A tryptophan, with a second one right beside it in the sequence, stands out on the helical surface of this target, a bacterial HTH hxlR-type domain-containing protein. Facing it is a two-helix minibinder of 67 residues.

Target sequence: MACPIARSLERVGEWWSMLILRDALRGTTRFDDFQAGLGIAPNMLSRRLKALVAAGLLEKRRYSDRPPRYEYVPTECGRDFRPVLQTLLAWGNRHFAPDGPRVRIVDTETGETAEPIVVDRRTGRPLSDPVFRTVYGRPAGQPQDGTA

Starting binder: SEERRAILRRKQEVAEAFERGGDRINEYVDRNEGDPEAQRRAFREFFRLAEDFLRENDELTEELRRQ

Structure prediction before any mutation:
């Protein structure tokens, strides 16, 4: 499947995968803490964590040798998912919360609800800026300025 | 403690209800393949289900923290 969105859904498209990754991004690292936070059954949690590690979103690290103890820590790929979660939450609150939002992202200095946007990492510009377009397939490789 | 175990058991029950709700939504979508109204309804129900889970689970997390 060539579609990048479909490839992303293969990695995070299960209900627990997004919540586990959310908790990992909030600092949860240990199996028992994931389980206590989510109430998820141990066999299911084990399978989901293994899948997230295999997908490259979490890394399993040994943090103690005697006895051996492990933690699950977001990779750079996993940390890059945080804005996806934030925008998904905001989008869901806007369109699918008829009784009002139950969970909000707030600025702790002002108390105001944050309104997330997606920006280009290179320039800091919002991707809503009309200079950005979605294109399909690999570019032909010709620069617009590649004349002589 | 007995209080902590009860809270953790309740969190598991809330998680199981969330899973059952998700399964029901997927079954509904499967039975109504190709119907755009069914897809929109499924999205609405999933976000409500997720909101209920987060609300109940967060309340239990706060209660657990006080133990």
């Amino acid at each position: 499947m060539a579609c990048p969105i479909a490839r992303s859904l293969e990695r995070v498209g299960e209900w627990w995968s997004m919540l586990i990754l959310r908790d990992a991004l909030r600092g949860t690292t240990r199996f028992d803490d994931f389980q206590a936070g989510l109430g998820i059954a141990p066999n299911m949690l084990s399978r989901r964590l293994k899948a997230l590690v295999a997908a490259g979103l979490l890394e399993k690290r040994r943090y103690s040798d005697r006895p051996p103890r492990y933690e699950y820590v977001p990779t750079e790929c996993g940390r890059d998912f945080r804005p996806v979660l934030q925008t998904l939450l905001a989008w869901g609150n806007r369109h699918f919360a008829p009784d009002g939002p139950r969970v909000r992202i707030v600025d702790t200095e002002t108390g105001e609800t944050a309104e997330p946007i997606v920006v280009d990492r290179r320039t800091g510009r919002p991707l809503s800026d009309p200079v950005f377009r979605t294109v399909y397939g690999r570019p032909a490789g010709q620069p617009q300025d590649g004349t002589a | 403690s007995e209080e902590r175990r009860a809270i953790l058991r309740r969190k598991q029950e809330v998680a199981e209800a969330f899973e059952r709700g998700g399964d029901r939504i997927n079954e509904y979508v499967d039975r109504n393949e190709g119907d755009p109204e069914a897809q929109r309804r499924a999205f609405r129900e999933f976000f409500r289900l997720a909101e209920d889970f987060l609300r109940e689970n967060d309340e239990l997390t706060e209660e657990l923290r006080r133990q």

Every structure and binding outcome here comes from a prediction model, not from a measurement. All mutations are in the binder, and the starting design is the first running best.

## Mutant 1: Three changes on helix 2

Problem: Phe47 rests against target Gly92 and Phe96, Arg48 grazes target Pro98, and Arg55 lies against the like-charged target Arg102. What happens on changing phenylalanine 47 to leucine, arginine 48 to methionine and arginine 55 to methionine?

Solution: The mutant is inferior by the score and has no reliable placement on the target. Losing the aromatic ring may outweigh any relief from charge repulsion.

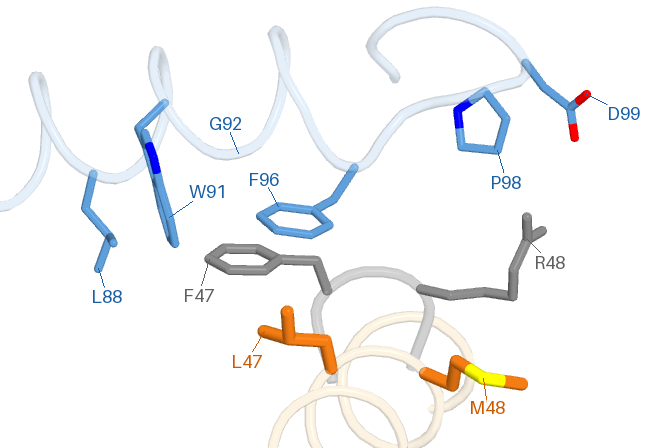
Phe47 to leucine and Arg48 to methionine near target Gly92, Phe96 and Pro98, with old side chains gray, new ones orange and target residues blue. The close-ups each come from a single predicted structure, whose polar contacts are dashed; some don't hold up in repeat predictions, and the text doesn't count them.

## Mutant 2: Positions 47 and 54

Problem: Leu54 brushes target Leu19 and Arg22. How does leucine 54 to aspartate fare alongside phenylalanine 47 to tyrosine, by target Phe96?

Solution: The pair is expected to hurt, and the binding mode becomes uncertain. Both add polarity near greasy surfaces, where shedding water may be costly.

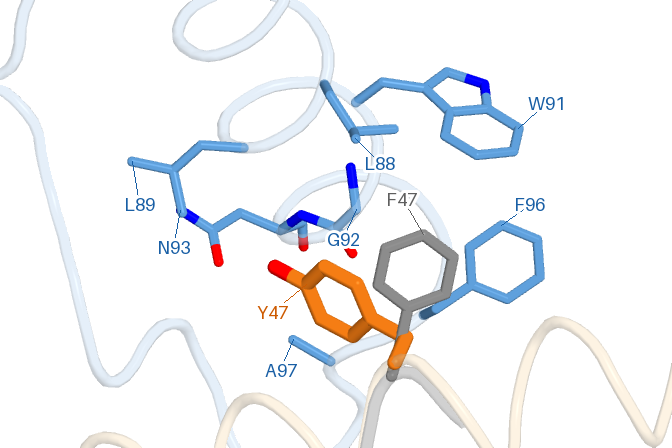
Phe47 to tyrosine, overlaid on the earlier pose, near target Leu88, Gly92 and Phe96.

## Mutant 3: Two glutamates

Problem: Glu19 on helix 1 hydrogen-bonds to target Trp16, while Glu51 on helix 2 just reaches target Arg102. What about glutamate 19 to methionine with glutamate 51 to lysine?

Solution: Binding is predicted to weaken, with no dependable pose. Methionine cannot match glutamate's hydrogen bond, and lysine may repel the arginine.

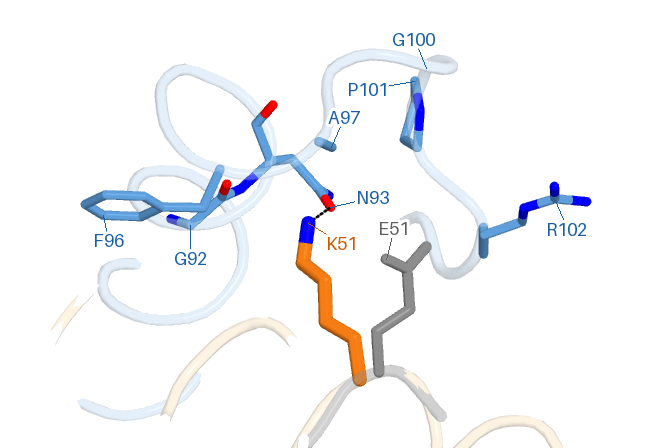
Glu51 to lysine near target Pro101 and Arg102.

## Mutant 4: Resizing two rings

Problem: Asn26 skims target Trp15, and Phe43 and Phe47 both lean on target Phe96. What follows from asparagine 26 to glutamine, phenylalanine 43 to valine and phenylalanine 47 to tryptophan?

Solution: The score is essentially unchanged, and the starting design stays. Trp47 meets target Phe96 and binder Phe53 gains target Trp15, but Gln26 and Val43 hold no lasting contact. Gains and losses may cancel.

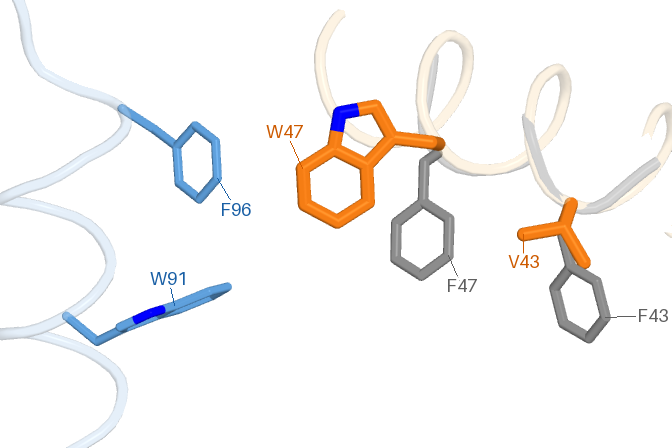
Phe47 to tryptophan and Phe43 to valine near target Trp91 and Phe96, with the old binder overlaid on the new pose.

## Mutant 5: A lysine on helix 1

Problem: Lys11 hydrogen-bonds to the backbone of target Ala36 and Gly37, while Glu59 makes no regular contact. What do lysine 11 to tyrosine and glutamate 59 to glutamine do?

Solution: They are expected to hurt, leaving the binder's position unresolved. A rigid ring probably cannot reach backbone oxygens as a flexible amine does.

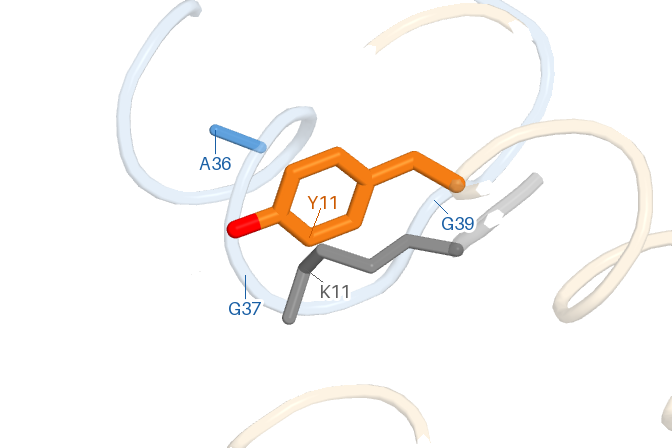
Lys11 to tyrosine beside target Ala36, Gly37 and Gly39.

## Mutant 6: Moving charges around

Problem: Ala15 nestles against target Trp16 and Gly39, Phe47 against target Phe96, and Glu51 is near target Arg102. How about alanine 15 to aspartate, phenylalanine 47 to arginine and glutamate 51 to glutamine?

Solution: This mutant is inferior by the score, with no trustworthy pose. Placing charges at two nonpolar contacts is a plausible cause.

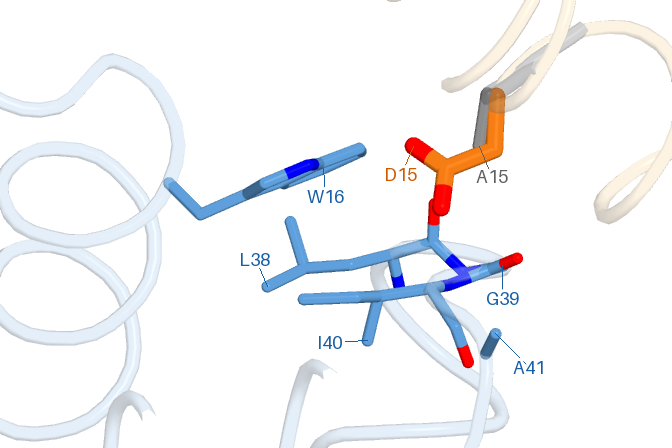
Ala15 to aspartate, overlaid on the earlier pose, near target Trp16 and Gly39.

## Mutant 7: Positions 47 and 51

Problem: Phe47 touches target Gly92 and Phe96, and Glu51 grazes target Arg102. What comes of phenylalanine 47 to tryptophan with glutamate 51 to glutamine?

Solution: Binding is predicted to strengthen greatly, and both mutations enter the running best. Trp47 keeps the old contacts and adds target Trp15 and Leu88, while Gln51 has no steady partner. The larger ring likely fills the hydrophobic patch better, though it is not tested alone. It reaches less in mutant 4, which lacks binder Phe43, so context seems to matter.

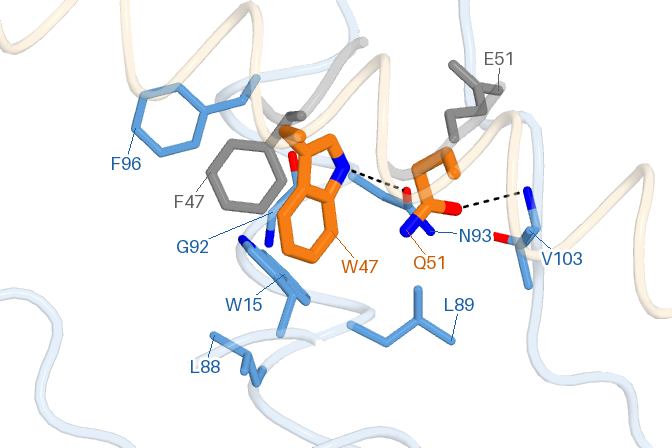
Phe47 to tryptophan and Glu51 to glutamine near target Trp15, Leu88, Phe96 and Val103.

## Mutant 8: Trading aromatics

Problem: Phe43 now sits against target Trp91, next to the new Trp47. What if we change phenylalanine 43 to tryptophan and tryptophan 47 to tyrosine?

Solution: The result is far inferior by the score. Trp43 adds target Phe96, and Tyr47 hydrogen-bonds to target Asn93 and the Gly92 backbone but loses target Trp15 and Leu88. Those bonds may be poor compensation for lost hydrophobic burial.

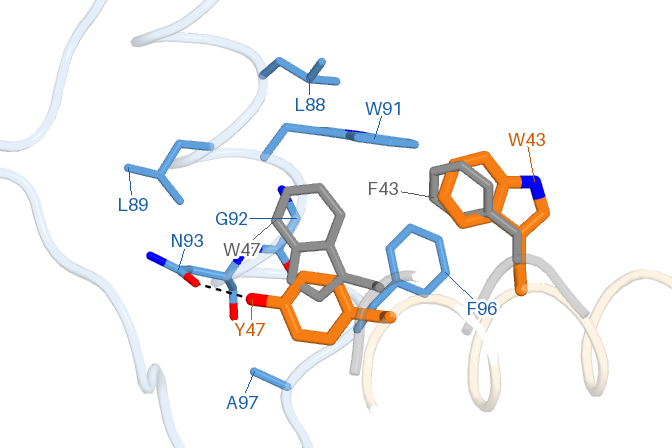
Trp47 to tyrosine and Phe43 to tryptophan near target Leu88, Trp91, Asn93 and Phe96.

## Mutant 9: Beside the tryptophan pair

Problem: Glu19 bonds to target Trp16, and Ala50 lies against target Trp15. How do glutamate 19 to lysine and alanine 50 to glutamate fare?

Solution: They are expected to hurt badly, and no clear pose emerges. Lysine cannot accept the indole's hydrogen bond, and glutamate probably crowds a snug, nonpolar spot.

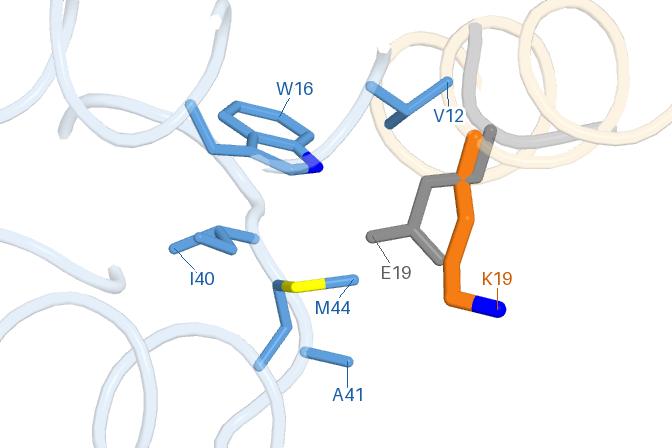
Glu19 to lysine, overlaid on the earlier pose, near target Val12 and Trp16.

## Mutant 10: Along helix 1

Problem: Leu8 touches target Ala36, and Ala15 touches target Trp16 and Gly39. What is the effect of leucine 8 to arginine with alanine 15 to methionine?

Solution: Predicted binding weakens sharply, and the placement is unreliable. Position 15 may have room for little beyond a methyl group, though the charge at position 8 could also contribute.

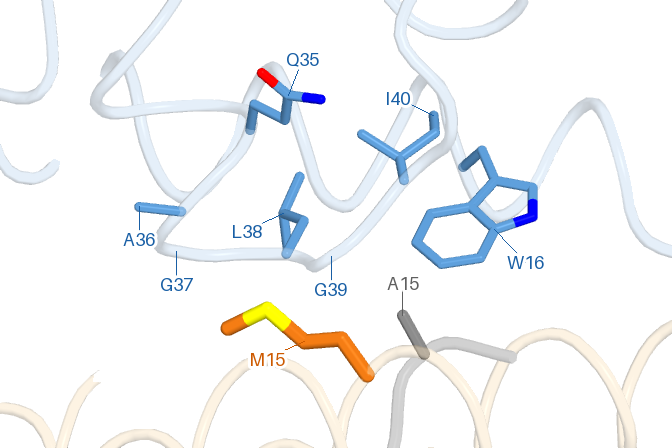
Ala15 to methionine near target Trp16, Leu38 and Gly39.

## Mutant 11: Positions 18 and 48

Problem: Phe18 contacts both target Trp15 and Trp16, while Arg48 has no steady partner. What happens with phenylalanine 18 to arginine and arginine 48 to glutamine?

Solution: The mutant is much inferior by the score. The binder shifts, and Arg18 keeps only target Trp15. Binder Trp47 loses target Leu88, and binder Phe53 loses target Leu19 and Leu38, suggesting that the ring at 18 helps seat both helices.

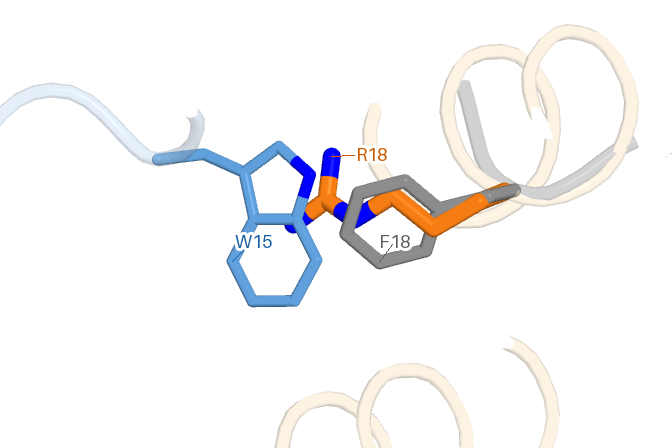
Phe18 to arginine beside target Trp15, with the old binder overlaid on the new pose.

## Mutant 12: Positions 43 and 54

Problem: Phe43 meets target Trp91, and Leu54 now meets target Leu19. What about phenylalanine 43 to glutamate with leucine 54 to tyrosine?

Solution: Expect this to hurt considerably; the model finds no convincing pose. A carboxylate suits an aromatic neighbor poorly, and tyrosine may be too bulky at 54.

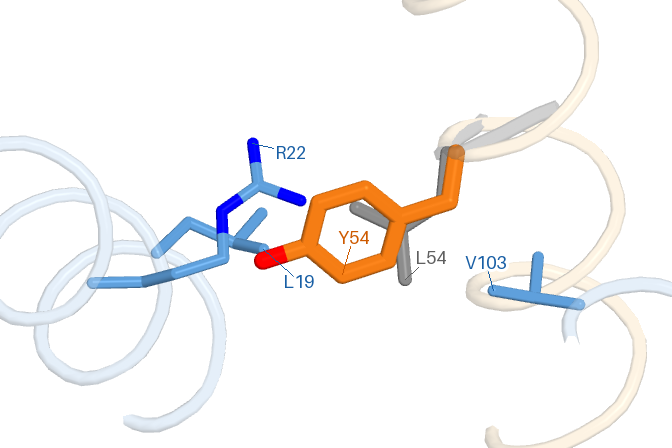
Leu54 to tyrosine, overlaid on the earlier pose, near target Leu19, Arg22 and Val103.

## Mutant 13: Changes on both helices

Problem: Ala15 and Phe18 both contact target Trp16, and Arg55 brushes target Arg102. What results from alanine 15 to tyrosine, phenylalanine 18 to isoleucine and arginine 55 to tyrosine?

Solution: Binding is predicted to weaken greatly, with the pose left in doubt. Crowding at 15 and a missing ring at 18 could each spoil the fit.

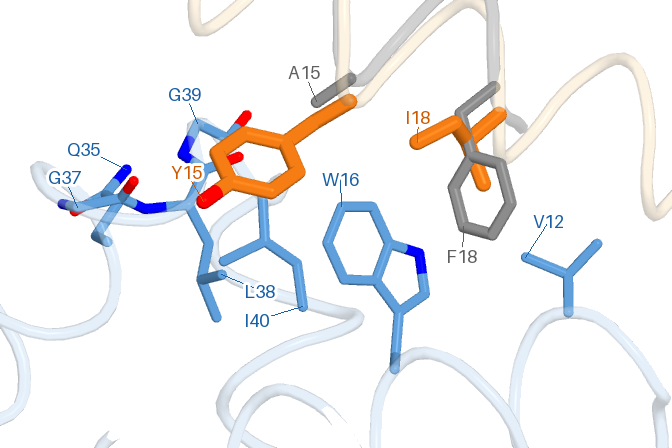
Ala15 to tyrosine and Phe18 to isoleucine, overlaid on the earlier pose, near target Val12, Trp16 and Gly39.

## Mutant 14: Positions 29 and 55

Problem: Val29 on helix 1 has no lasting target contact, and Arg55 just reaches target Arg102. How does valine 29 to alanine fare with arginine 55 to tyrosine?

Solution: The mutant is superior by the score and becomes the running best. Tyr55 lies against target Arg102, plausibly replacing repulsion with a cation-aromatic attraction. Ala29 grazes target Glu10, to which binder Asn26 and Phe43 gain hydrogen bonds involving backbone atoms, so either mutation may contribute.

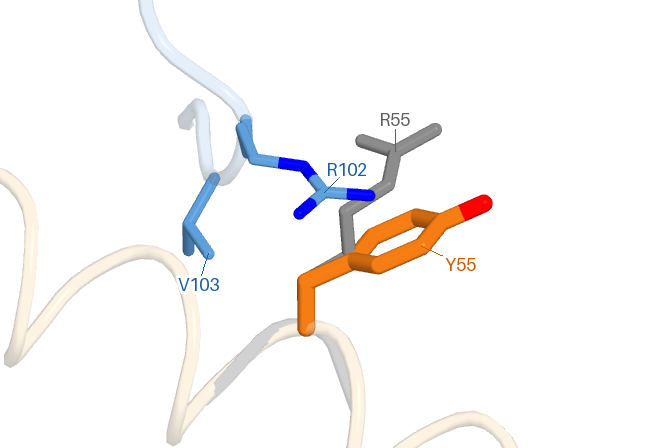
Arg55 to tyrosine near target Arg102 and Val103.

## Mutant 15: The start of helix 2

Problem: Gln39 skims target Arg7 and Glu10, while Phe43 now contacts target Leu9, Glu10, Trp91 and Phe96. What do glutamine 39 to glutamate and phenylalanine 43 to isoleucine do?

Solution: Predicted binding holds about level, and neither is kept. Ile43 trades target Trp91 for Ala6, and Glu39 sits near the like-charged target Glu10. A branched hydrophobe seems tolerable at 43.

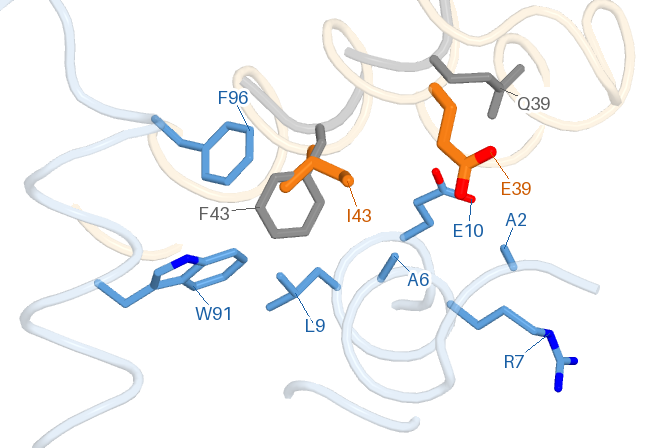
Phe43 to isoleucine and Gln39 to glutamate near target Ala6, Leu9, Glu10 and Phe96.

## Mutant 16: Along helix 2

Problem: Phe43 adjoins target Leu9 and Trp91, Arg44 lies along target Phe96 and Pro98, and Asn57 bonds to the target Gly37 backbone. What about phenylalanine 43 to tryptophan, arginine 44 to glutamine and asparagine 57 to aspartate?

Solution: These are expected to hurt severely, and no credible pose remains. Tryptophan may overfill its site, glutamine has less reach than arginine, and aspartate cannot donate a hydrogen bond to a backbone oxygen.

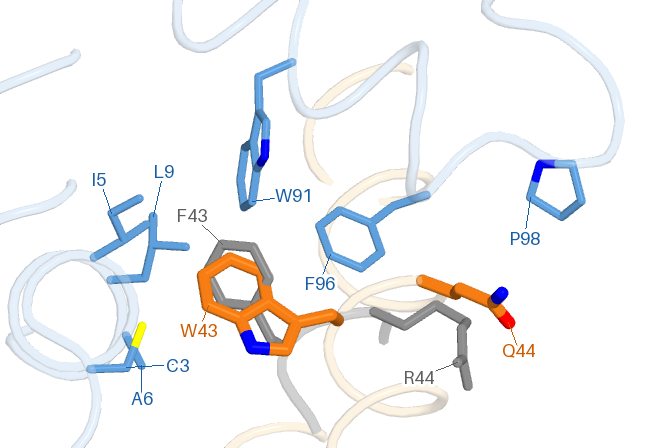
Phe43 to tryptophan and Arg44 to glutamine near target Leu9, Trp91, Phe96 and Pro98.

## Mutant 17: Positions 39, 53 and 54

Problem: Gln39 grazes target Arg7 and Glu10, Phe53 touches target Trp16 and Leu19, and Leu54 touches target Leu19 and Val103. What follows from glutamine 39 to glutamate, phenylalanine 53 to tyrosine and leucine 54 to methionine?

Solution: Binding is predicted to strengthen, and all three join the running best. Tyr53 keeps its contacts and hydrogen-bonds to the target Leu38 backbone, Met54 extends to target Trp15, and Glu39 meets target Ala2. The added hydroxyl and flexible methionine probably refine the fit, though their shares cannot be separated.

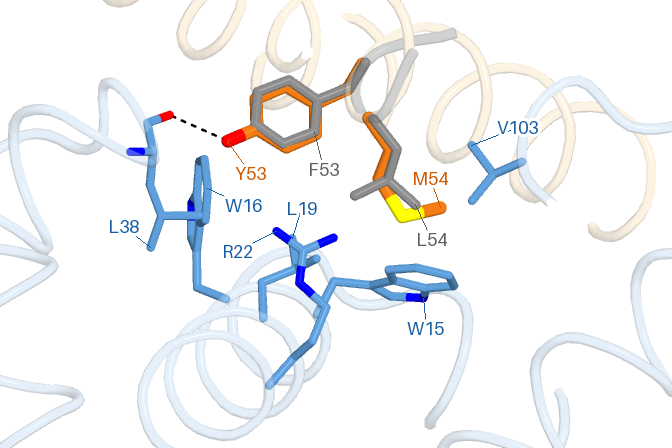
Leu54 to methionine and Phe53 to tyrosine near target Trp15, Trp16, Leu19 and Leu38.

## Mutant 18: Two glutamines

Problem: Arg44 rests on target Phe96 and Pro98, and Phe46 on target Glu10, Val12 and Trp15. How do arginine 44 to glutamine and phenylalanine 46 to glutamine fare?

Solution: By the score, this is far inferior. Neither glutamine keeps a steady contact, the binder shifts, and its Phe18 and Glu19 lose target Val12. Smaller polar side chains likely cannot cover these surfaces.

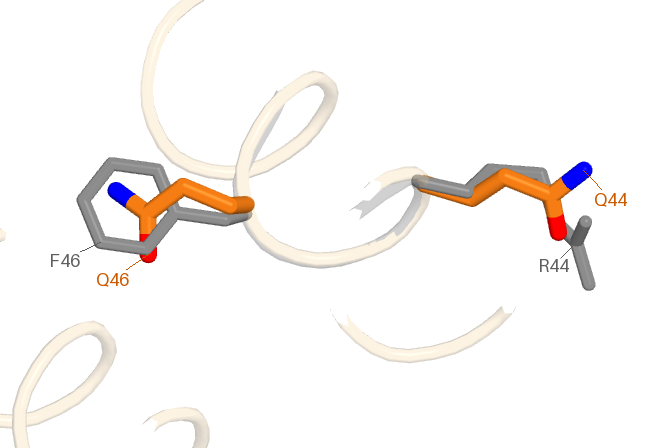
Phe46 to glutamine and Arg44 to glutamine, with the old binder overlaid on the new pose and no target residue close enough to draw.

## What the target wants

The overall best is mutant 17, far superior to the start by the score and with a confidently predicted interface. It carries Ala29, Glu39, Trp47, Gln51, Tyr53, Met54 and Tyr55.

Final binder: SEERRAILRRKQEVAEAFERGGDRINEYADRNEGDPEAERRAFREFWRLAQDYMYENDELTEELRRQ

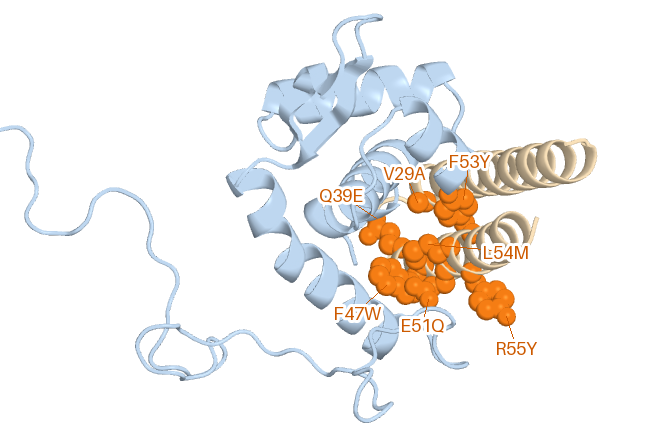
The final complex, with the target pale blue, the binder pale orange and side chains that differ from the start as orange spheres.

The predictions favor hydrophobic cover for target Trp15 and Trp16: rings at binder positions 18, 46 and 53, small alanines at 15 and 50, and methionine at 54. They favor tryptophan at 47, spanning target Trp15, Leu88 and Phe96, with phenylalanine or isoleucine at 43 and a long arginine at 44.

Around that core, the favored binder keeps Glu19 bonded to target Trp16, offers hydrogen bonds from Lys11, Tyr53 and Asn57 to the backbone of target Gly37 and Leu38, and sets Tyr55 against target Arg102.

Because the mutations come in groups, each preference is an inference. Taken together, the predictions argue against charges at nonpolar contacts, bulk at 15, tryptophan at 43, and giving up aromatic coverage for extra hydrogen bonds.